Edits to a minibinder against N-acylglucosamine 2-epimerase

The target was N-acylglucosamine 2-epimerase from Callorhinchus milii.

Target sequence: CVSHRGFFTCLSQDGSCYDDLKYIWLQGRQVWTYCHLYRNVERFHTPEILNAAIKGGAFLLSHARVSPGSRKCAFVVRRGGAAVKVQRSMFSECFYVLAMDELWRVTGEERYKVRERD

Starting minibinder and first template: QSYKEEALEEYEELAEEVKDNEKALKIINQFRDVVKENDDPKEIASKFKKVFKENGLFEFEEFMEELGFLLNSEQDIYMAIYGLSKLVARLLQ

In silico complex, binder last:
Amino acid sequence: CVSHRGFFTCLSQDGSCYDDLKYIWLQGRQVWTYCHLYRNVERFHTPEILNAAIKGGAFLLSHARVSPGSRKCAFVVRRGGAAVKVQRSMFSECFYVLAMDELWRVTGEERYKVRERD
Amino acid sequence: QSYKEEALEEYEELAEEVKDNEKALKIINQFRDVVKENDDPKEIASKFKKVFKENGLFEFEEFMEELGFLLNSEQDIYMAIYGLSKLVARLLQ
Repeated sequence: CVSHRGFFTCLSQDGSCYDDLKYIWLQGRQVWTYCHLYRNVERFHTPEILNAAIKGGAFLLSHARVSPGSRKCAFVVRRGGAAVKVQRSMFSECFYVLAMDELWRVTGEERYKVRERD
Repeated sequence: QSYKEEALEEYEELAEEVKDNEKALKIINQFRDVVKENDDPKEIASKFKKVFKENGLFEFEEFMEELGFLLNSEQDIYMAIYGLSKLVARLLQ
């Protein structure tokens, strides 16, 4: 399976394309979880967990928002970041801000501070 | 009830973040009290809707109707609630 267009069903049947679609709220939850484990559980206070959180954060910073400067996030994007679905509900935004706040707590890096409006 | 207690700690931090904004602090404290005083996610959602309506935050009120349909774990519900509260606090500042 080598196509990204409309082959979500191929992903589910082939396995090799399973993660082509990325749900922003789930990406945010995963980043939050890694940061939370890194901060609070000694066994998981490791460079591997931190790096996974930072990589997930970079993906969110690059692709979650529908446009630069917008608070609105996509609901689903492709692996490469192309928006597939944008919806009115705020699930993506809720989990985006949770992830960014945790990354700020863990790293102290200004790039993770969420803007107060747009 | 570790998820509920974790959420309440987040509300204390959020209240400190907005302590100099009377409107934001009032609303954040209302959210915290709803979470503190209730264990049923349906009741929490209903009371959050009332807080949003009373404070003219109608787009957030509309979102609360969707929350229970899309989330099926207690942790995700609490995370969504305090994530939403963070969005509100930052919008008001």

All structures were modelled, and every binding outcome is a prediction drawn from them, not a measurement.

The first mutant carried G68I. In terms of predicted binding, it was a large step backward from the template. G68, in binder helix 4, had no stable contact with the target, and with isoleucine there the binder could not be placed reliably. A branched side chain may not have fitted where glycine had needed almost no room.

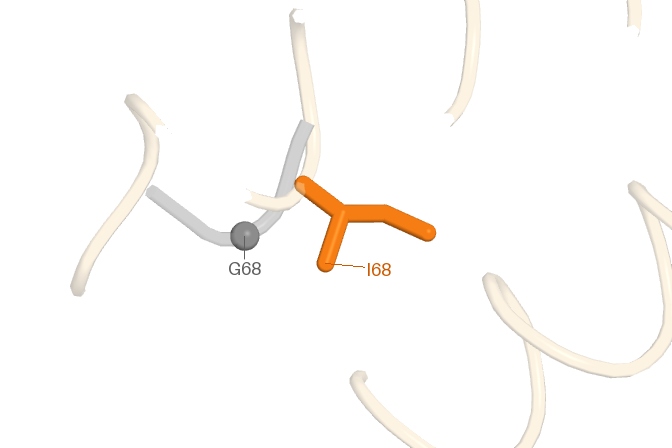
G68I overlaid on the template's pose, with the old side chain gray, the new one orange, and no target residue (blue in other close-ups) near enough to draw. Dashes in these pictures mark polar contacts in a single prediction; only those that persist from model to model count as bonds in the text.

Given F58K and L70F, both in helix 4, the model expected improved binding. Binder position 58 made no lasting target contact before or after. L70 had rested against target F91, whereas F70 also reached target W25 and F75. A ring joining this aromatic cluster is the likelier explanation, although neither edit was tested alone. This mutant became the template.

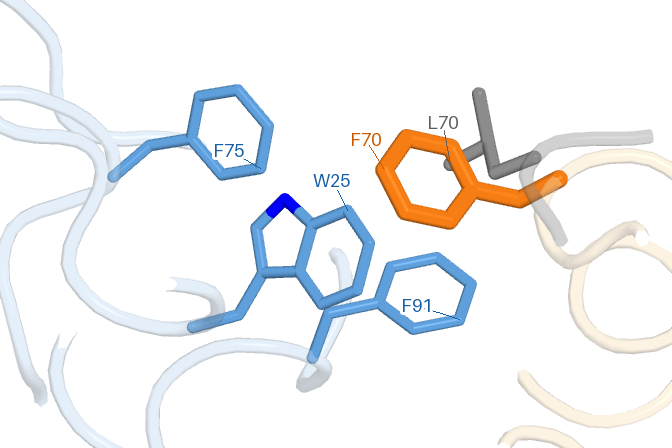
L70F with target W25, F75 and F91.

Within the binder, Y3F and L84M did not appreciably alter predicted affinity. Position 3, in helix 1, stayed out of the interface, and M84, in helix 5, met target C94 as leucine had, consistent with a conservative hydrophobic swap. Binder E66 picked up target F91 while binder E59 lost target M90. Neither edit was kept.

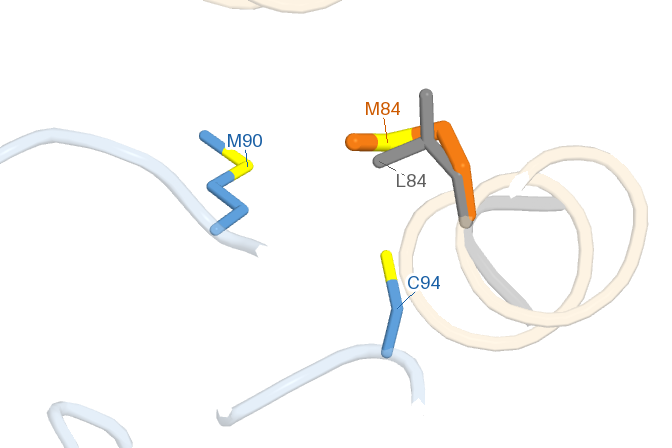
L84M with target M90 and C94.

With E59I and L71F, predicted affinity was lower than the template's. Position 59, in helix 4, lost its contact with target M90. The binder's loop residue L71 had touched target W25 and F91, and F71 added target F95, while binder Q93 reached target E116. The added contacts did not make a better interface, and both edits were dropped.

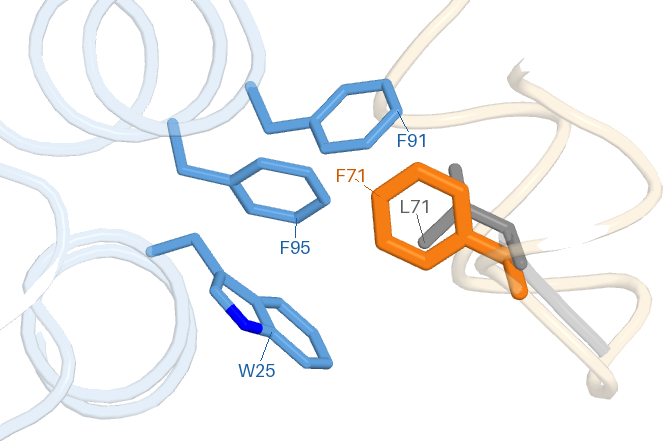
L71F with target W25, F91 and F95.

For modelled binding, A80F was a large setback. A80, in helix 5, had sat against target F95. The new ring spread over target M90, F91, C94 and F95, but binder E59, F63 and F70 lost target M90, C94 and W25, respectively. Its bulk probably pushed neighbouring side chains off the hydrophobic patch. The template kept alanine.

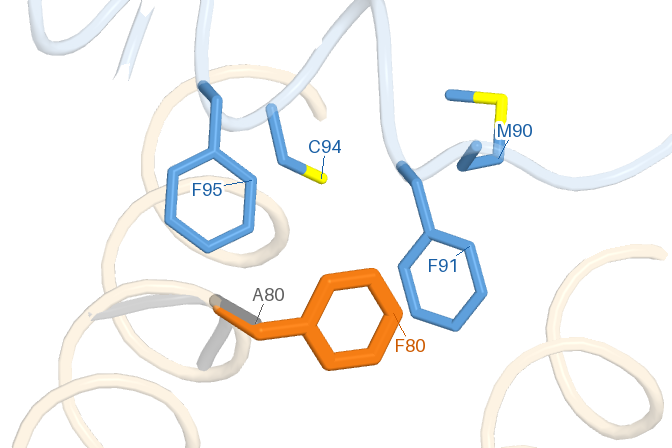
A80F with target M90, F91, C94 and F95.

Given R90E, the model expected greatly diminished binding. R90, in helix 5, had formed a salt bridge with target D101, and the mutant had no dependable bound arrangement. Reversing the charge presumably turned that attraction into repulsion between two carboxylates. Arginine stayed.

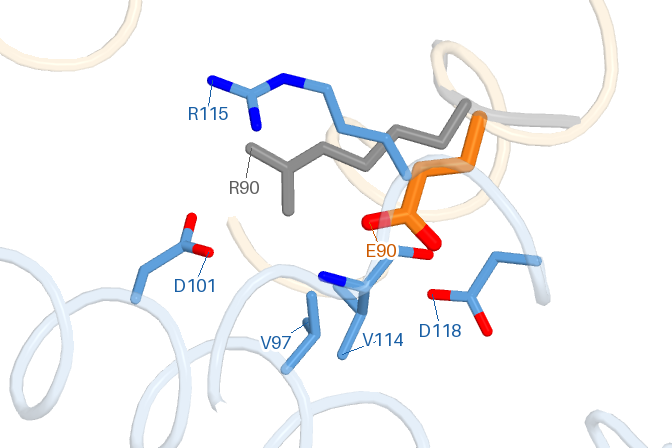
R90E overlaid on the template's pose, with target V97, D101, V114, R115 and D118.

On its own, L71F sharply decreased the binder's predicted affinity and was not kept. F71 again added target F95 to W25 and F91. Binder Q75 gained a hydrogen bond to target R29, but binder E59 and F63 lost target M90 and S89, respectively, suggesting that the ring shifted helix 4. L71F was thus enough to explain the earlier decline alongside E59I, which may even have softened it.

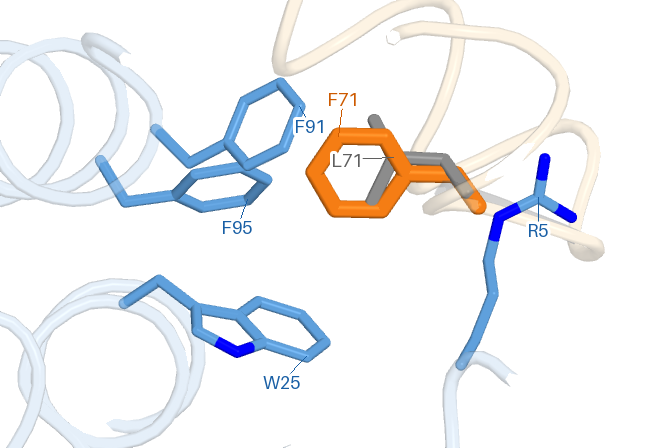
L71F with target R5, W25, F91 and F95.

The F63L mutant's computed affinity was far lower than the template's. F63, in helix 4, had covered target S89, M90, F91 and C94, and with leucine the model could not settle on a complex. Leucine is also hydrophobic, so its particular shape may have suited this surface poorly. F63 was retained.

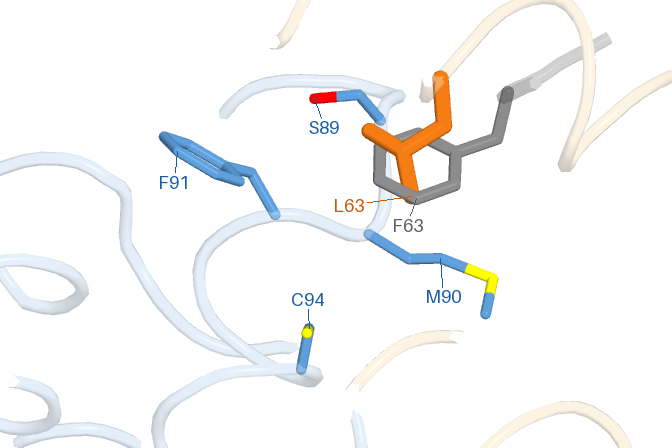
F63L with target S89, M90, F91 and C94.

D76P and K86R, both in helix 5, were together a large step backward in predicted binding. Binder D76 had formed a salt bridge with target R29. Binder K86 had lain along target V97 and L98 and paired with D101, close to the target's positive R105. The mutant's placement was uncertain, and it was discarded. Proline removes the charge and restricts the backbone, while arginine brings a bulkier cation near target R105, so either edit could have been responsible.

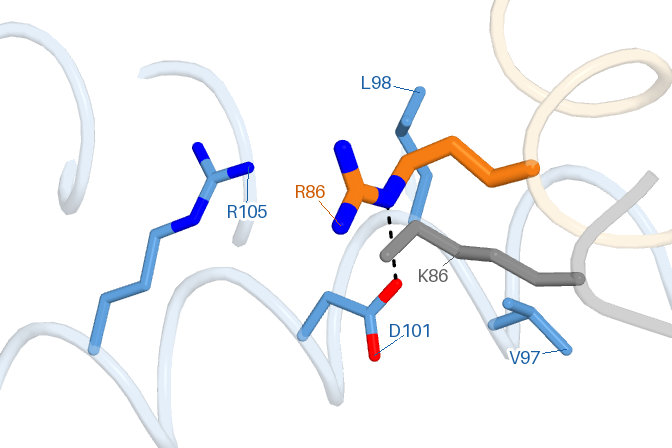
K86R with target V97, L98, D101 and R105.

Given F60Y, the model expected better binding. This helix 4 ring leaned on target M90 before and after, and the added hydroxyl had no evident target partner. Elsewhere, binder E66 gained a hydrogen bond to target S89 and contact with F91, and binder L84 reached target M90 as binder E59 left it. The benefit may therefore have come from a small resettling of the helices. Y60 was carried into the template.

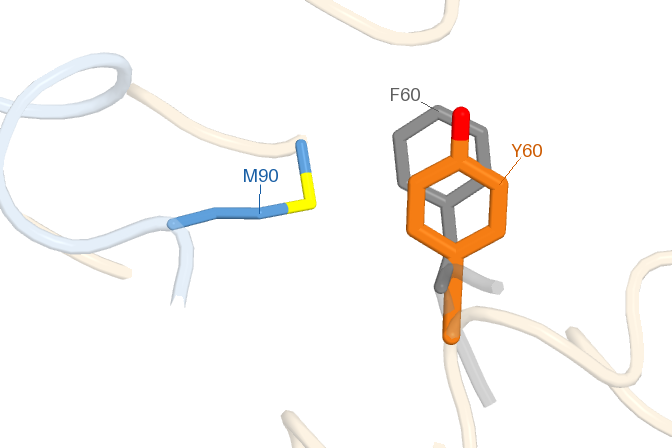
F60Y with target M90.

The A80H edit greatly decreased the binder's predicted affinity and was dropped. Alanine had fitted against target F95, whereas histidine left no trustworthy model of the complex. Together with A80F, this suggested that the site lacked room for a ring, whether polar or hydrophobic.

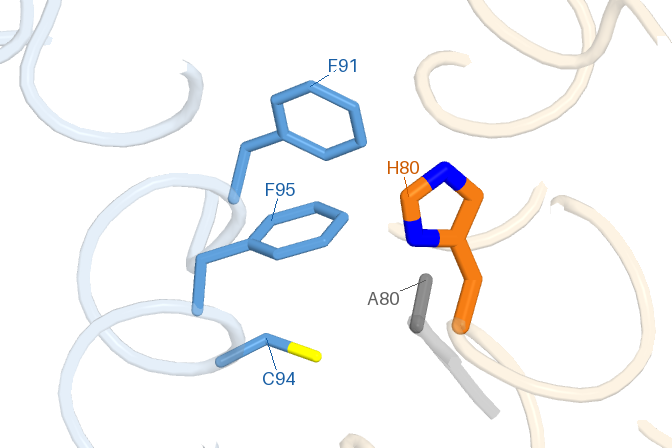
A80H with target F91, C94 and F95.

The E6Q mutant's modelled affinity seemed about the same as the template's. E6, in helix 1, had only grazed target H36, and Q6 brushed target W32 and H36. The charge probably mattered little at so marginal a contact. The template was unchanged.

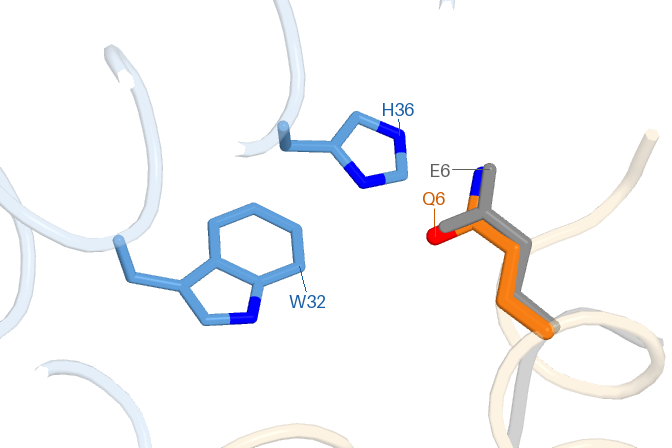
E6Q with target W32 and H36.

In terms of predicted binding, L87R was neither a clear gain nor a loss. L87, in helix 5, had contacted target E93, C94 and V97. Arginine kept only E93 of these and formed a salt bridge with target E116, but came near the target's like-charged R71. Binder E66 also lost target F91. The new ion pair may have roughly offset these costs, and leucine stayed.

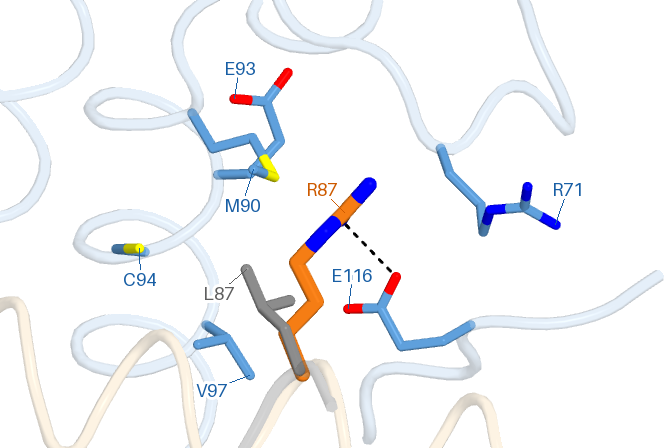
L87R with target R71, M90, E93, C94, V97 and E116.

Given E6S and F63Y, the model expected much weaker binding. Binder S6 gave up the faint contact with target H36, and binder Y63 kept target M90, F91 and C94 but lost S89. Since position 6 had tolerated glutamine, a poorly accommodated tyrosine hydroxyl is the more plausible cause, though the edits were not separated. Neither was kept.

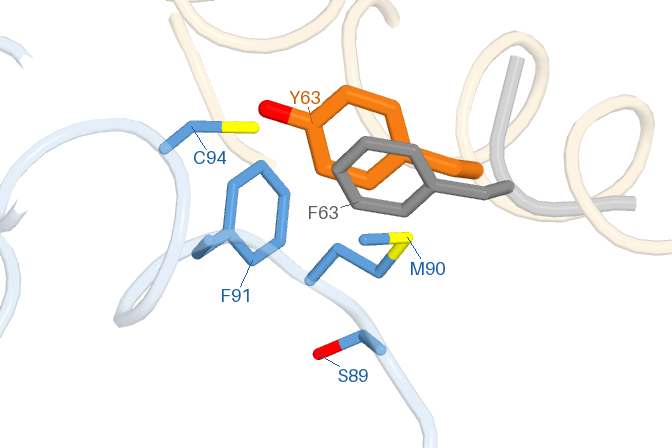
F63Y with target S89, M90, F91 and C94.

Within the binder, E66Y and L87Q strongly decreased predicted affinity, and the binder sat differently on the target. E66, in helix 4, had engaged target S89 and F91, whereas Y66 hydrogen-bonded to target R29 and lay against F95. Binder Q87 retained target E93 and C94 but not V97. As position 87 had accepted arginine, E66Y may have driven the rearrangement, but it was not tested alone. The template stood.

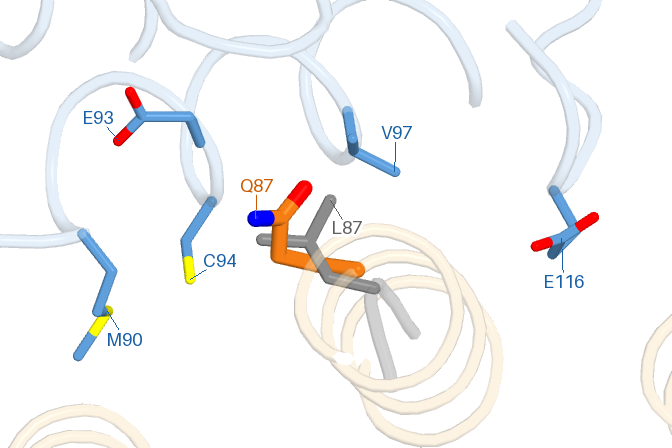
L87Q with target M90, E93, C94, V97 and E116.

With E6H and D76T, computed affinity was far below the template's. Binder H6 rested on target W32 instead of skimming H36. Binder T76 touched target F95 and replaced the salt bridge to target R29 with a hydrogen bond. Binder E66, F70 and L84 lost target F91, W25 and M90, respectively. Removing the charged anchor may have loosened the wider interface, although an effect of H6 cannot be excluded. Both edits were dropped.

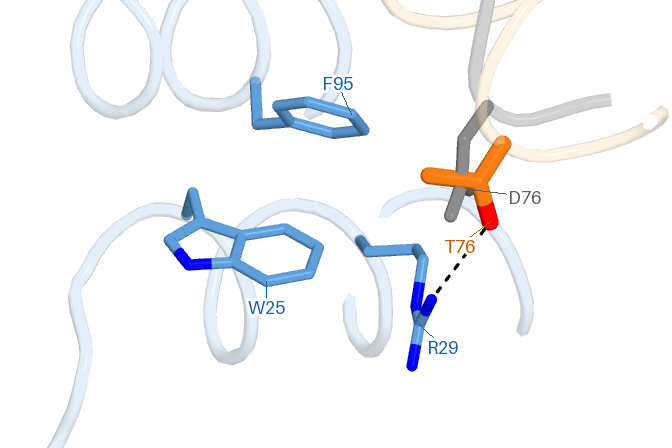
D76T with target W25, R29 and F95.

For predicted binding, F63T with L87I was neither an evident gain nor a loss. Binder T63 gave up target S89, F91 and C94, but stayed against M90 and hydrogen-bonded to its backbone. Binder I87 kept leucine's partners and added target E116. Binder E66 gained a hydrogen bond to target Q87, binder L71 and L91 reached target F95 and E116, respectively, and binder L84 lost target M90. The gains may have made up for the missing ring in a way F63L could not. The edits were not adopted.

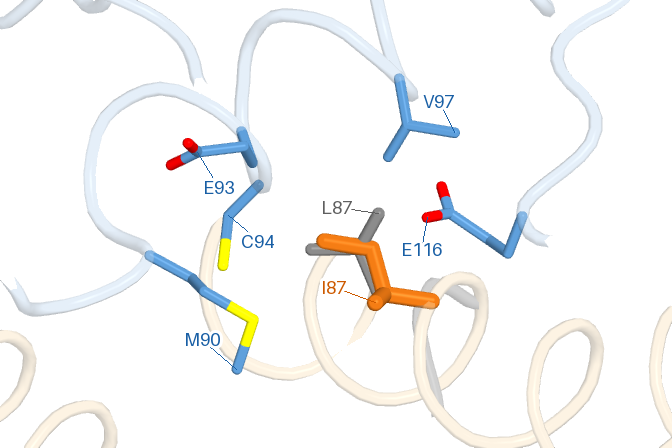
L87I with target M90, E93, C94, V97 and E116.

The best design overall carried F58K, F60Y and L70F. Its interface was modelled with confidence, and it was predicted to bind far better than the starting design.

Final sequence: QSYKEEALEEYEELAEEVKDNEKALKIINQFRDVVKENDDPKEIASKFKKVFKENGLKEYEEFMEELGFFLNSEQDIYMAIYGLSKLVARLLQ

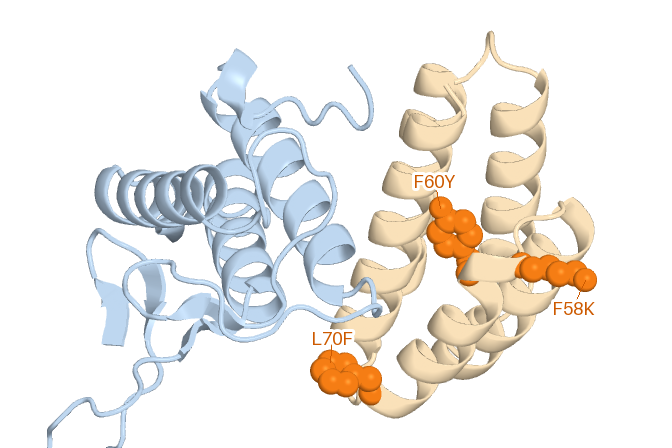
The final complex, with the target pale blue, the binder pale orange, and side chains that differ from the start as orange spheres.

The predictions favored a binder whose helices 4 and 5 covered the target's hydrophobic surface around W25, M90, F91, C94, F95 and L98. On the binder, that meant tyrosine at 60, phenylalanine at 70 (tested only with K58), leucine at 71 and a small alanine at 80, supported by L67, M79, Y82 and either leucine or methionine at 84. Phenylalanine suited position 63, although threonine with a backbone hydrogen bond matched it when paired with I87. Around this core, the favored design kept salt bridges from binder D76 to target R29, binder K86 and R90 to target D101, binder E62 to target R88, and binder E10 and E13 to target R105. Binder positions 6 and 87 allowed some variation without benefit.

The predictions argued against isoleucine at binder position 68, phenylalanine at 71, rings at 80, leucine at 63 and a negative charge at 90. Tyrosine at 63 or 66, arginine at 86 and loss of the acid at 76 were also disfavored, though only as parts of paired edits. Larger side chains often touched more of the target while predicted binding fell, so a new contact is best weighed against what its neighbours lose.